# Redesigning a minibinder against a Lactococcus ArsC/Spx/MgsR family protein

The starting design is a 94-residue minibinder that lays its fifth strand along a loop of its target, an ArsC/Spx/MgsR family protein from Lactococcus. All structures here are modelled, and their effects on binding are computed rather than measured.

Target sequence: MIKFYYRQGCGSSQKAKSWFEKYKINVDMKRMGEISKQDLQKILSYMDGGIETITKRSSMSNPQTQSSLDMLLEMNLDEGLEYLSRNAYLLRSPIVLDENKVQVGYNMDDLRQFFPREYRRLELATDQGFI

Starting design: MRLRIRLTADGARARGTFRDDDGRPVDYDLEVRPSPDDPELFDGTLTLRRAGEEFVVEALIRPAPGRISIAASAKALRLAKRFARELRRALRAQ

Co-folded model of the target and the binder:
Amino acid sequence: MIKFYYRQGCGSSQKAKSWFEKYKINVDMKRMGEISKQDLQKILSYMDGGIETITKRSSMSNPQTQSSLDMLLEMNLDEGLEYLSRNAYLLRSPIVLDENKVQVGYNMDDLRQFFPREYRRLELATDQGFI
Amino acid sequence: MRLRIRLTADGARARGTFRDDDGRPVDYDLEVRPSPDDPELFDGTLTLRRAGEEFVVEALIRPAPGRISIAASAKALRLAKRFARELRRALRAQ
């Protein structure tokens, strides 16, 4: 089942939600604050980089958020994931994941990875003019 | 640097030296072990030593598709990312 972690008032979250609705793809909608440490570890394990790939950009954040992100850099992995699970406002949004793939932020082309396999087969046939 | 590593069910270990962006030698000791939570995931502990300082960095490693995620202090972050690039290359070459 696809988990969709969203934030209220987030334009990217709304765009991703509209994309899933447009293609009638069922998702389990969850508020970002519901994110578990276990899901954060799974999400991070699919990213190429460090913990910064799932957090807000410090240079584009208010001073309080910058300070909280700086504290994160002094933590080990276990502490950092725990800290983020209790401070989910520091995370980028939305975050979409299933059993073997993750998307952080809104990117319409990358969201296509969440098409069901059967839907992807039909989509290819339609693009080639078979259907 | 020429990092060579083979991941098995028992994990792996690699040691060596590379140079940072300023040309300083950095000793590394990487220990990788299977993650108990996911059969396709490995936990890594990277120890970096430079000029008498030691930095311990934790990593999450997915050999296929060759993804490495790092938790590091600001002091170690650039060194750890440089090392992770070479580890990623080594894992993809296998």
């Amino acid at each position: 089942m696809i988990k969709f972690y969203y934030r209220q008032g987030c334009g990217s979250s709304q765009k991703a939600k509209s994309w899933f609705e447009k293609y009638k793809i069922n998702v389990d909608m969850k508020r970002m604050g519901e994110i578990s440490k276990q899901d954060l570890q799974k999400i991070l394990s699919y990213m190429d980089g460090g913990i910064e790939t799932i957090t807000k950009r410090s240079s584009m954040s208010n001073p309080q958020t910058q300070s909280s992100l700086d504290m994160l850099l002094e933590m080990n992995l276990d502490e950092g994931l725990e800290y983020l699970s209790r401070n989910a406002y520091l995370l980028r949004s939305p975050i979409v994941l299933d059993e073997n793939k993750v998307q952080v932020g809104y990117n319409m082309d990358d969201l296509r990875q969440f098409f069901p396999r059967e839907y992807r087969r039909l989509e290819l046939a339609t693009d080639q003019g078979f259907i | 640097m020429r990092l060579r590593i083979r991941l098995t069910a028992d994990g792996a270990r690699a040691r060596g030296t590379f140079r940072d962006d300023d040309g300083r030698p950095v000793d590394y000791d990487l220990e990788v072990r299977p993650s108990p939570d996911d059969p396709e995931l490995f936990d890594g502990t990277l120890t970096l030593r430079r000029a008498g300082e030691e930095f311990v960095v934790e990593a999450l490693i997915r050999p296929a598709p060759g993804r490495i995620s790092i938790a590091a202090s600001a002091k170690a972050l650039r060194l750890a990312k440089r090392f992770a690039r070479e580890l990623r290359r080594a894992l993809r070459a296998q």

On that strand, binder Ile68 and Ile70 pair backbone to backbone with target Gly49, and Ile70 also with target Ile51. Binder Arg67 hydrogen-bonds to the target backbone at Tyr46, and Ser69 at Leu44 and Met47. Binder Leu41, Glu58, Leu60, Arg62 and Ala71 rest against the neighbouring target helices, while binder Lys81 and Arg88 form salt bridges with target Glu52 and Asp48, respectively. Each variant is made from the best design so far and compared with it.

1. Problem: What does L77R do in the binder's first helix? Solution: Predicted affinity decreases, so Leu77 stays. This leucine has no steady contact with the target, and the arginine variant cannot be placed reliably, so the contacts do not explain the loss.

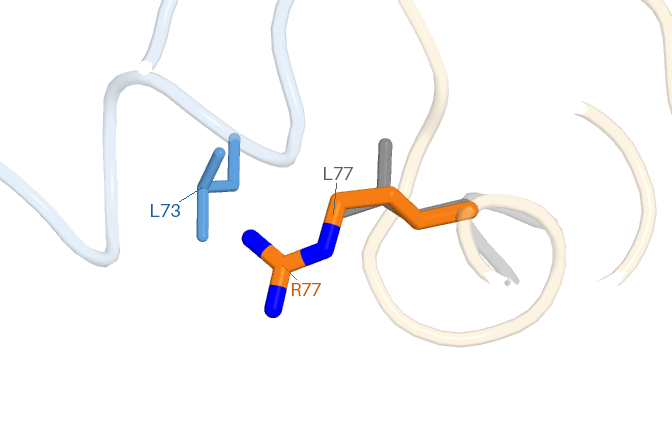
L77R near target Leu73, with the old side chain gray, the new one orange and the target residue blue. Here and below, any dashes link polar atoms that lie close in one sampled model; the text goes by what most predictions agree on, which may be fewer bonds.

2. Problem: How do R67V and S69W affect the fifth strand? Solution: Computed binding goes down sharply, and no dependable bound arrangement emerges. Both original binder residues hydrogen-bond to the target backbone. Valine's side chain cannot do that, and tryptophan may be too bulky for serine's place beside target Leu44, so either replacement could be responsible.

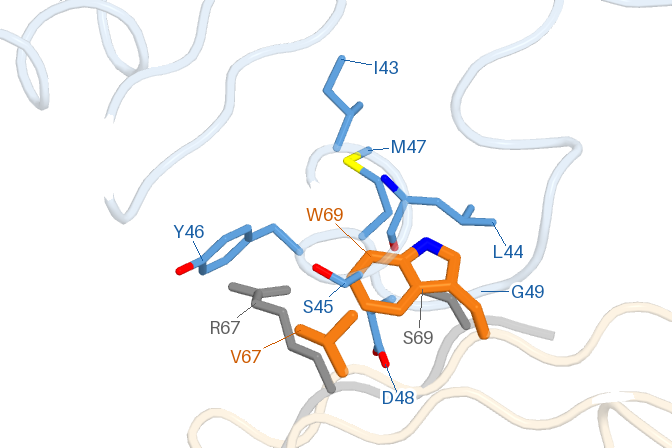
S69W and R67V, laid onto the earlier pose, beside target Ile43 through Gly49.

3. Problem: What follows from R62L in the fourth strand with S73L in a loop? Solution: Predicted affinity decreases greatly, leaving the binder's placement uncertain. Binder Arg62 hydrogen-bonds to target Ser45 and lies against Tyr46, whereas binder Ser73 only grazes target Leu73. Losing the arginine's polar group is a plausible cause, though it is not tested alone here.

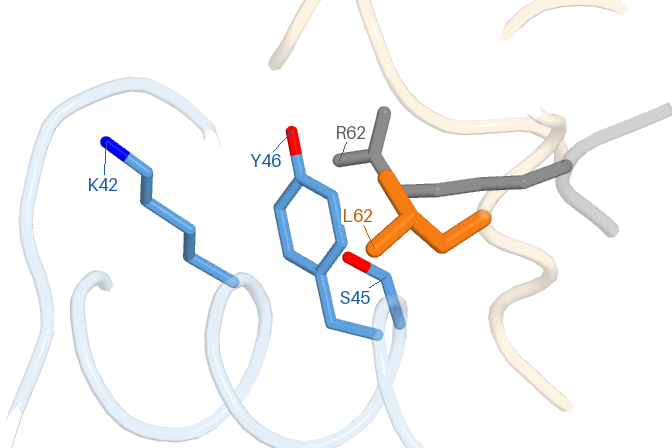
R62L, laid onto the earlier pose, with target Lys42, Ser45 and Tyr46.

4. Problem: What happens with L41T in a binder loop? Solution: Computed binding goes down steeply. Binder Leu41 rests on target Ser45, and the threonine variant yields no trustworthy complex. A side chain that is both shorter and more polar may suit this spot poorly.

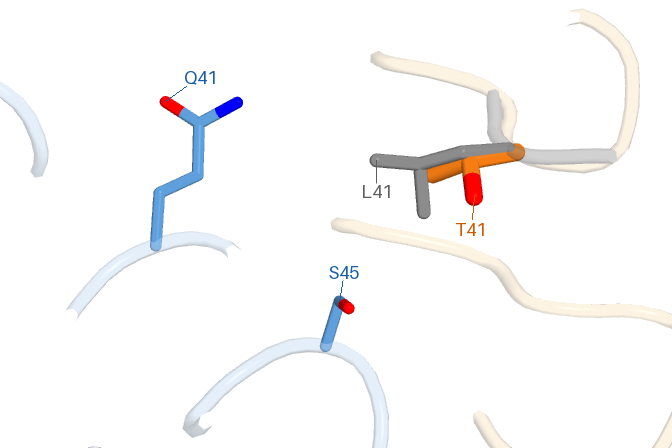
L41T, laid onto the earlier pose, with target Gln41 and Ser45.

5. Problem: How does the design fare with S69V in the fifth strand and R88I in the first helix? Solution: There is a large decrease in predicted affinity, with no clear binding mode. These hydrocarbon side chains can reproduce neither Ser69's hydrogen bonds to the target backbone nor Arg88's salt bridge with target Asp48. Either loss may matter.

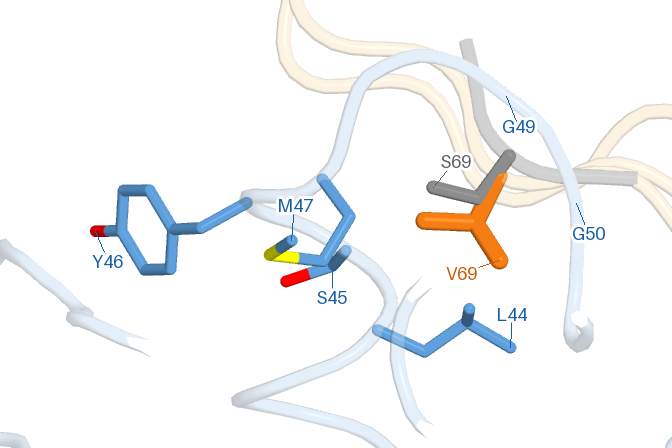
S69V, laid onto the earlier pose, with target residues including Leu44, Met47 and Gly50.

6. Problem: What comes of D37E in a loop together with I70P in the fifth strand? Solution: Computed binding goes far down, and the complex is unresolved. Binder Asp37 only brushes target Gln41, but binder Ile70 pairs with the backbone of target Gly49 and Ile51. Proline lacks an amide hydrogen and tends to distort strands, which makes it the likelier cause.

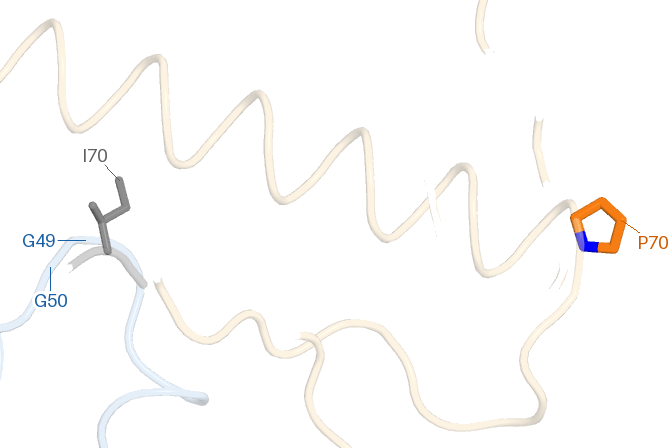
I70P, laid onto the earlier pose, with target Gly49 and Gly50.

7. Problem: What do E58T and I70Y do on the fourth and fifth strands? Solution: Predicted affinity increases greatly, and both replacements are carried forward. Binder Tyr70 keeps the backbone pairing and also lies against target Gly49 and Gly50. Glycines have no side chain, so they expose a flat stretch of backbone that an aromatic ring can cover. Binder Thr58 retains the hydrogen bond to the backbone of target Leu77 and shifts its packing to Asn76, which binder Ala71 now meets too. Binder Leu60 and Arg62 give up some packing around target Ser45. The gain cannot be assigned to either replacement alone.

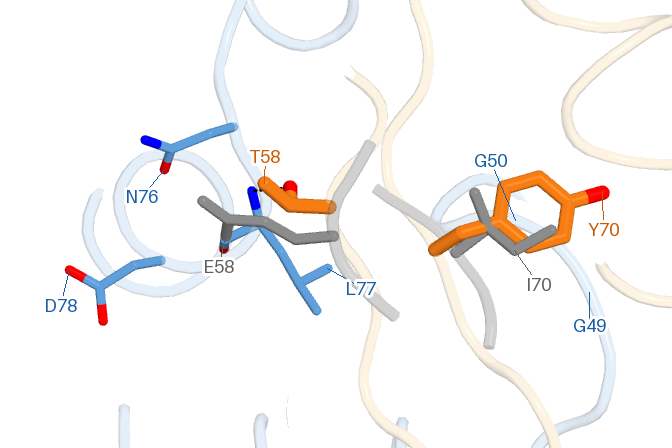
I70Y and E58T with target Gly49, Gly50, Asn76 and Leu77.

8. Problem: How does the fifth strand respond to I68H? Solution: Computed binding goes down heavily, and the variant has no reliable placement. Binder Ile68 bonds to target Asp48 and Gly49 through its backbone. Histidine has the same backbone groups, so the harm is probably indirect, perhaps because its polar ring unsettles the strand.

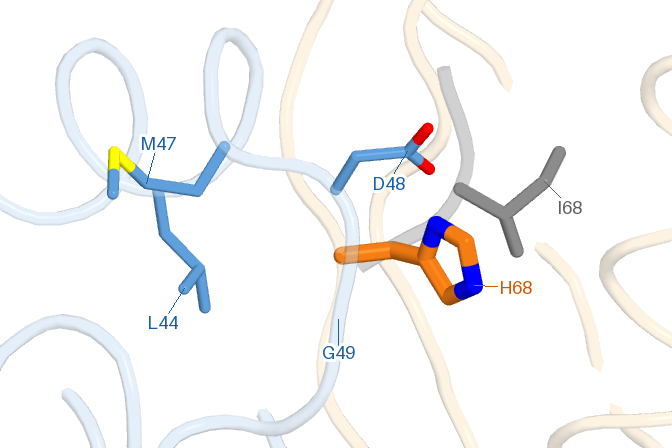
I68H, laid onto the earlier pose, with target Leu44, Met47, Asp48 and Gly49.

9. Problem: What is the effect of R67M with Y70Q on the same strand? Solution: Predicted affinity decreases sharply, and the bound geometry becomes doubtful. Methionine lacks the donor groups that binder Arg67 offers the backbone of target Tyr46. Glutamine lacks the ring that binder Tyr70 lays over the target glycines. Both could contribute.

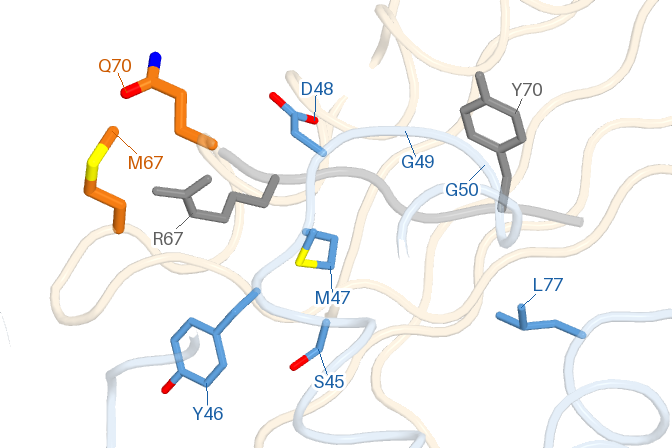
Y70Q and R67M, laid onto the earlier pose, with target Ser45 through Gly50 and Leu77.

10. Problem: What does L41V do in the binder loop? Solution: Computed binding is essentially unchanged, and Leu41 stays. Valine only skims target Ser45, and binder Ser69 loses its bond to target Met47. In possible compensation, binder Asp37 hydrogen-bonds to target Gln41, and binder Leu60 regains target Leu44 and Ser45. Valine and threonine are similar in shape, which suggests that polarity is the trouble in L41T, although that variant has a different parent.

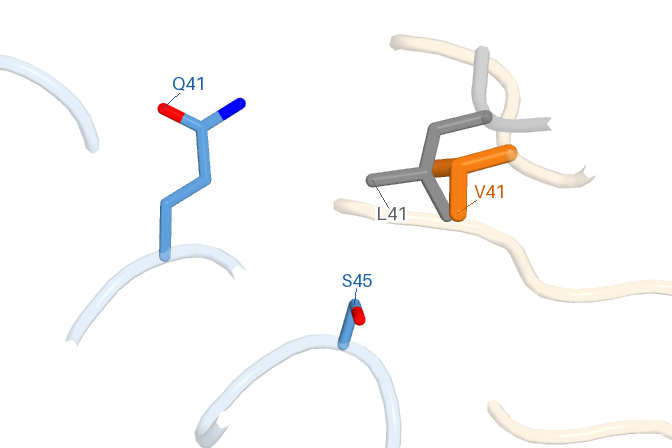
L41V with target Gln41 and Ser45.

11. Problem: How does R62W fare on the fourth strand? Solution: It decreases predicted affinity by a wide margin, and no convincing complex forms. Binder Arg62 hydrogen-bonds to target Ser45 while leaning on Tyr46. A rigid, bulky tryptophan probably cannot copy that combination of flexible stem and polar tip, a reading that also fits the R62L variant.

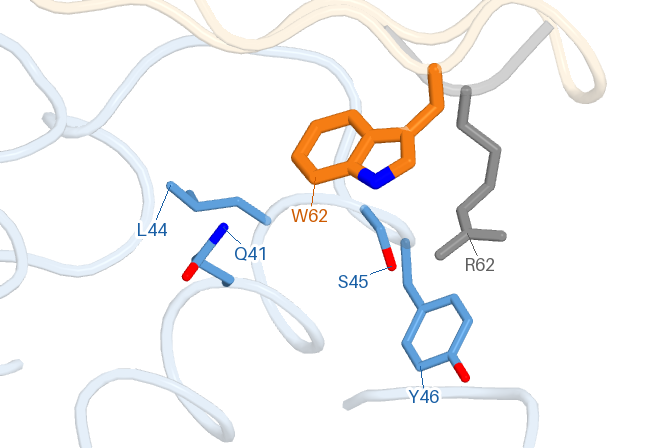
R62W with target Gln41, Leu44, Ser45 and Tyr46.

12. Problem: What happens with D37L at the edge of the interface? Solution: Computed binding goes down, so Asp37 stays. The leucine settles against target Gln41, which the aspartate hardly reaches, so the contacts do not account for the result. Added contact need not improve a design.

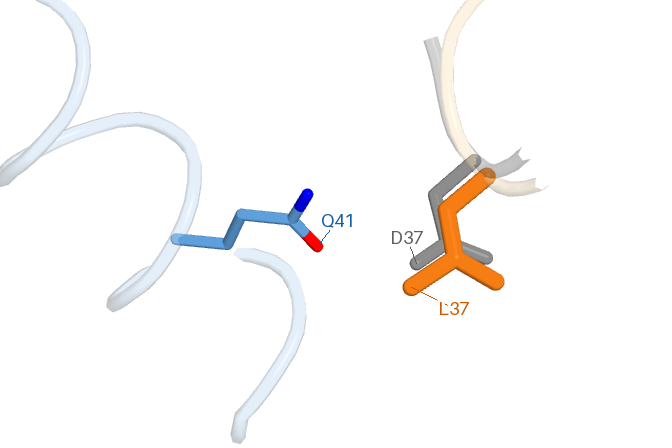
D37L with target Gln41.

13. Problem: How does the fifth strand respond to I68V? Solution: Computed binding goes up, and this variant becomes the best design so far. Valine keeps the backbone bonds to target Asp48 and Gly49. Elsewhere, binder Leu41 gains contact with target Gln41, and binder Leu60 with target Ser45. Unlike histidine, valine preserves isoleucine's nonpolar, branched, strand-favoring character, and its smaller size may let the binder seat more snugly.

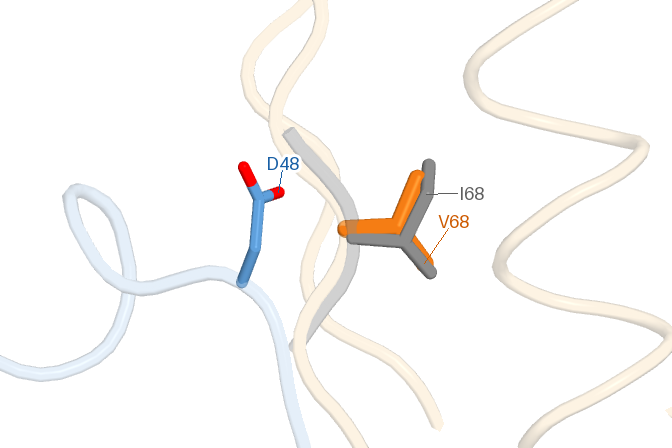
I68V with target Asp48.

14. Problem: What do L60I, S69V and Y70H do together on the fourth and fifth strands? Solution: Predicted affinity decreases greatly. Binder Ile60 adds contact with target Leu77, and binder Val69 with target Met47 and Gly50, but the serine's hydrogen bond to the backbone of target Leu44 is gone. Binder His70 holds on to target Gly49 while losing the pairing with Ile51 and the contacts with Gly50. The extra packing apparently fails to repay the lost hydrogen bonds, though no single replacement can be blamed.

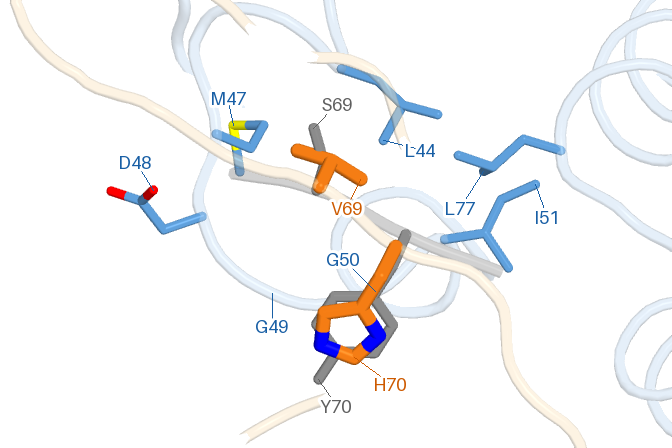
S69V and Y70H with target Leu44, Met47 through Ile51, and Leu77.

15. Problem: What results from D37Y in the loop and Y70N in the fifth strand? Solution: Computed binding goes down steeply, without a dependable model of the complex. Binder Asp37 has only a glancing contact with target Gln41, while binder Tyr70 covers target Gly49 and Gly50 and now hydrogen-bonds to the latter's backbone. Asparagine is probably too small to stand in, but the loss with D37L suggests that D37Y may also cost something.

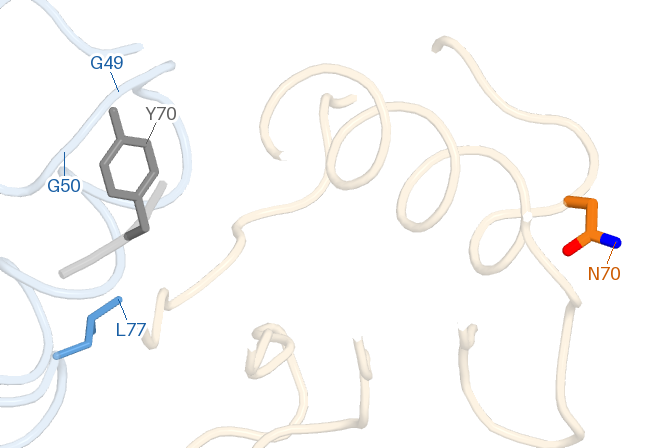
Y70N, laid onto the earlier pose, with target Gly49, Gly50 and Leu77.

16. Problem: What does R67K do on the fifth strand? Solution: Predicted affinity holds about level, and Arg67 is retained. In the best design so far, this arginine rests on target Tyr46 and forms a salt bridge with target Asp48. Lysine does both, which suggests that a long, positively charged side chain is what counts.

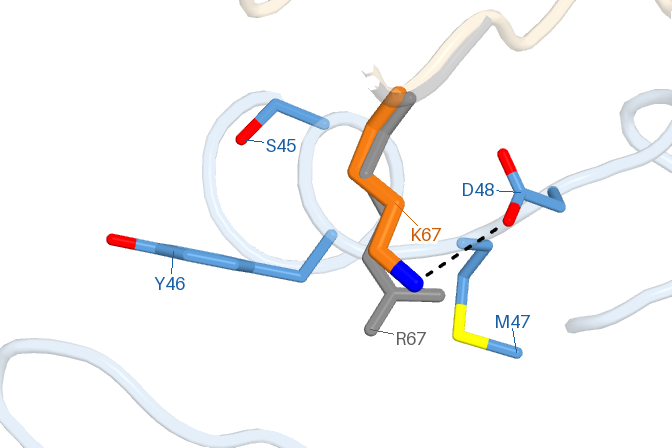
R67K with target Ser45, Tyr46, Met47 and Asp48.

17. Problem: What comes of S73P and A74R in a loop, with L77R in the first helix? Solution: Predicted affinity increases, and all three are carried forward. Where binder Ala74 has no steady contact, Arg74 forms a salt bridge with target Asp70. Binder Pro73, like the serine before it, only grazes target Leu73, as does the new Arg77, and binder Tyr70 loses its hydrogen bond to target Gly50. The new charge pair is the most visible explanation, and proline may stiffen the loop, but neither is isolated. L77R alone lowers computed binding in the starting design, so its value here is unknown.

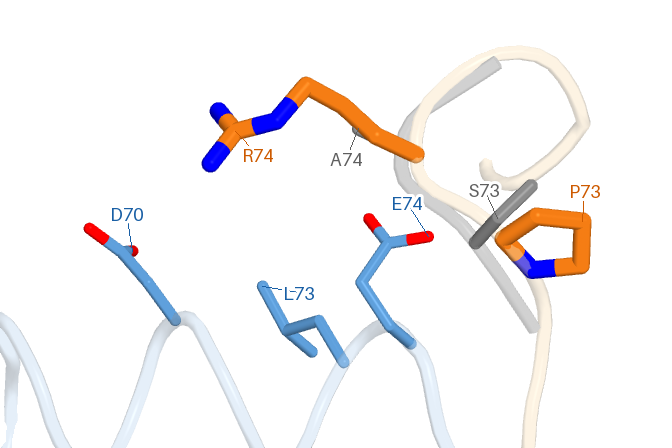
A74R and S73P with target Asp70, Leu73 and Glu74.

18. Problem: What does D37E do by itself? Solution: Computed binding stays about the same, and Asp37 remains. Either acid makes only faint contact with target Gln41. This supports the idea that proline causes the loss in variant 6, although the surrounding design has since changed.

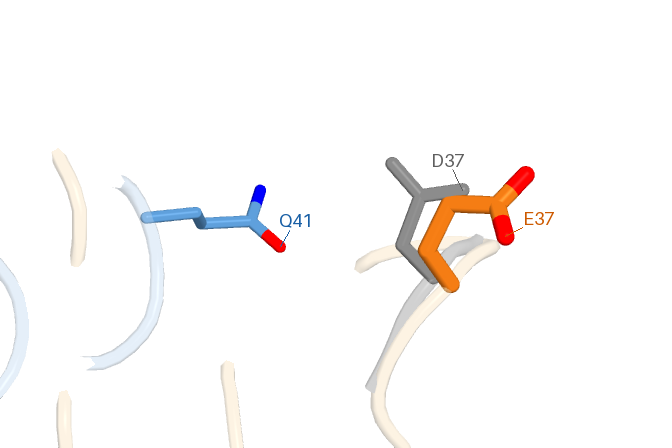
D37E with target Gln41.

19. Problem: How do R67Q, V68H and Y70N affect the fifth strand? Solution: Predicted affinity decreases sharply, and the binder's position is no longer well defined. The replacements remove the charge that pairs with target Asp48, put a polar ring where the strand bonds to target Gly49, and take the tyrosine off the target glycines. Each resembles an earlier unfavorable variant, but their shares cannot be separated.

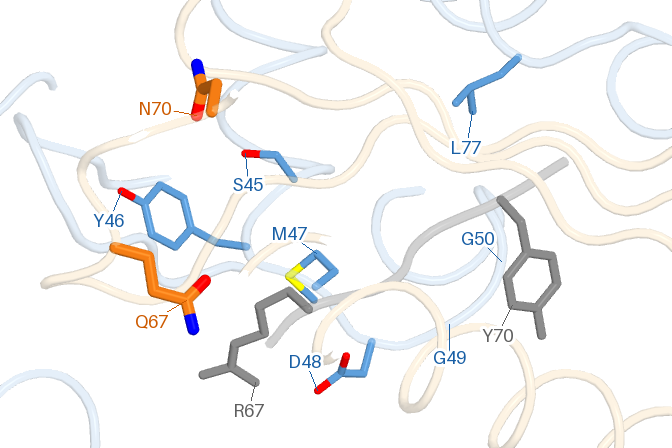
Y70N and R67Q, laid onto the earlier pose, with target Ser45 through Gly50 and Leu77.

The best design overall is variant 17, which carries E58T, I68V, I70Y, S73P, A74R and L77R. Its predicted affinity is far above that of the starting design, and its interface is modelled with confidence.

Final design: MRLRIRLTADGARARGTFRDDDGRPVDYDLEVRPSPDDPELFDGTLTLRRAGEEFVVTALIRPAPGRVSYAAPRKARRLAKRFARELRRALRAQ

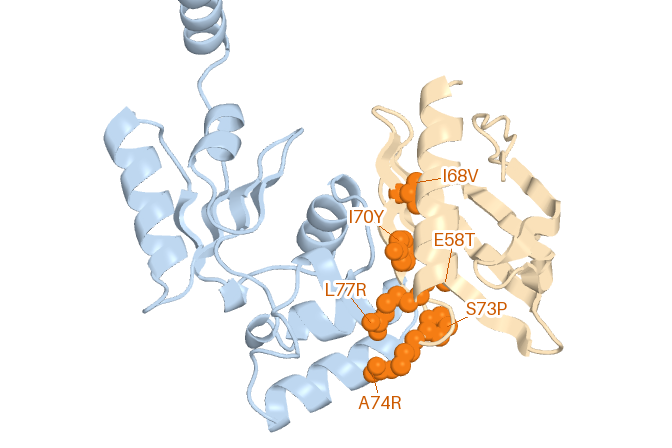
The final complex, with the target pale blue, the binder pale orange and the side chains that differ from the start as orange spheres.

The predictions favor a binder whose strand pairs with the target backbone at Gly49 and Ile51. Along that binder strand, they favor arginine or lysine at 67, a compact nonpolar valine at 68, a small hydrogen-bonding serine at 69, and tyrosine at 70 to cover the target glycines. Beside it, the preferred design has Thr58 against target Asn76 and Leu77, Leu60 against target Gln41 and Ser45, and Arg62 bonding to target Ser45, with leucine or valine acceptable at binder position 41. Positive charges meet the target's acids: binder Arg67, Arg88 and Arg92 pair with target Asp48, and binder Arg74 with target Asp70.

On the binder, the predictions disfavor histidine at 68, tryptophan at 62, threonine at 41 and leucine at 37, each tested alone. With less certainty, because the replacements come in groups, they also disfavor proline or smaller polar residues at 70, hydrophobic residues at 69, and loss of the positive charge at 67 or 88. Above all, they favor adding packing and salt bridges while keeping the strand's backbone pairing with the target intact.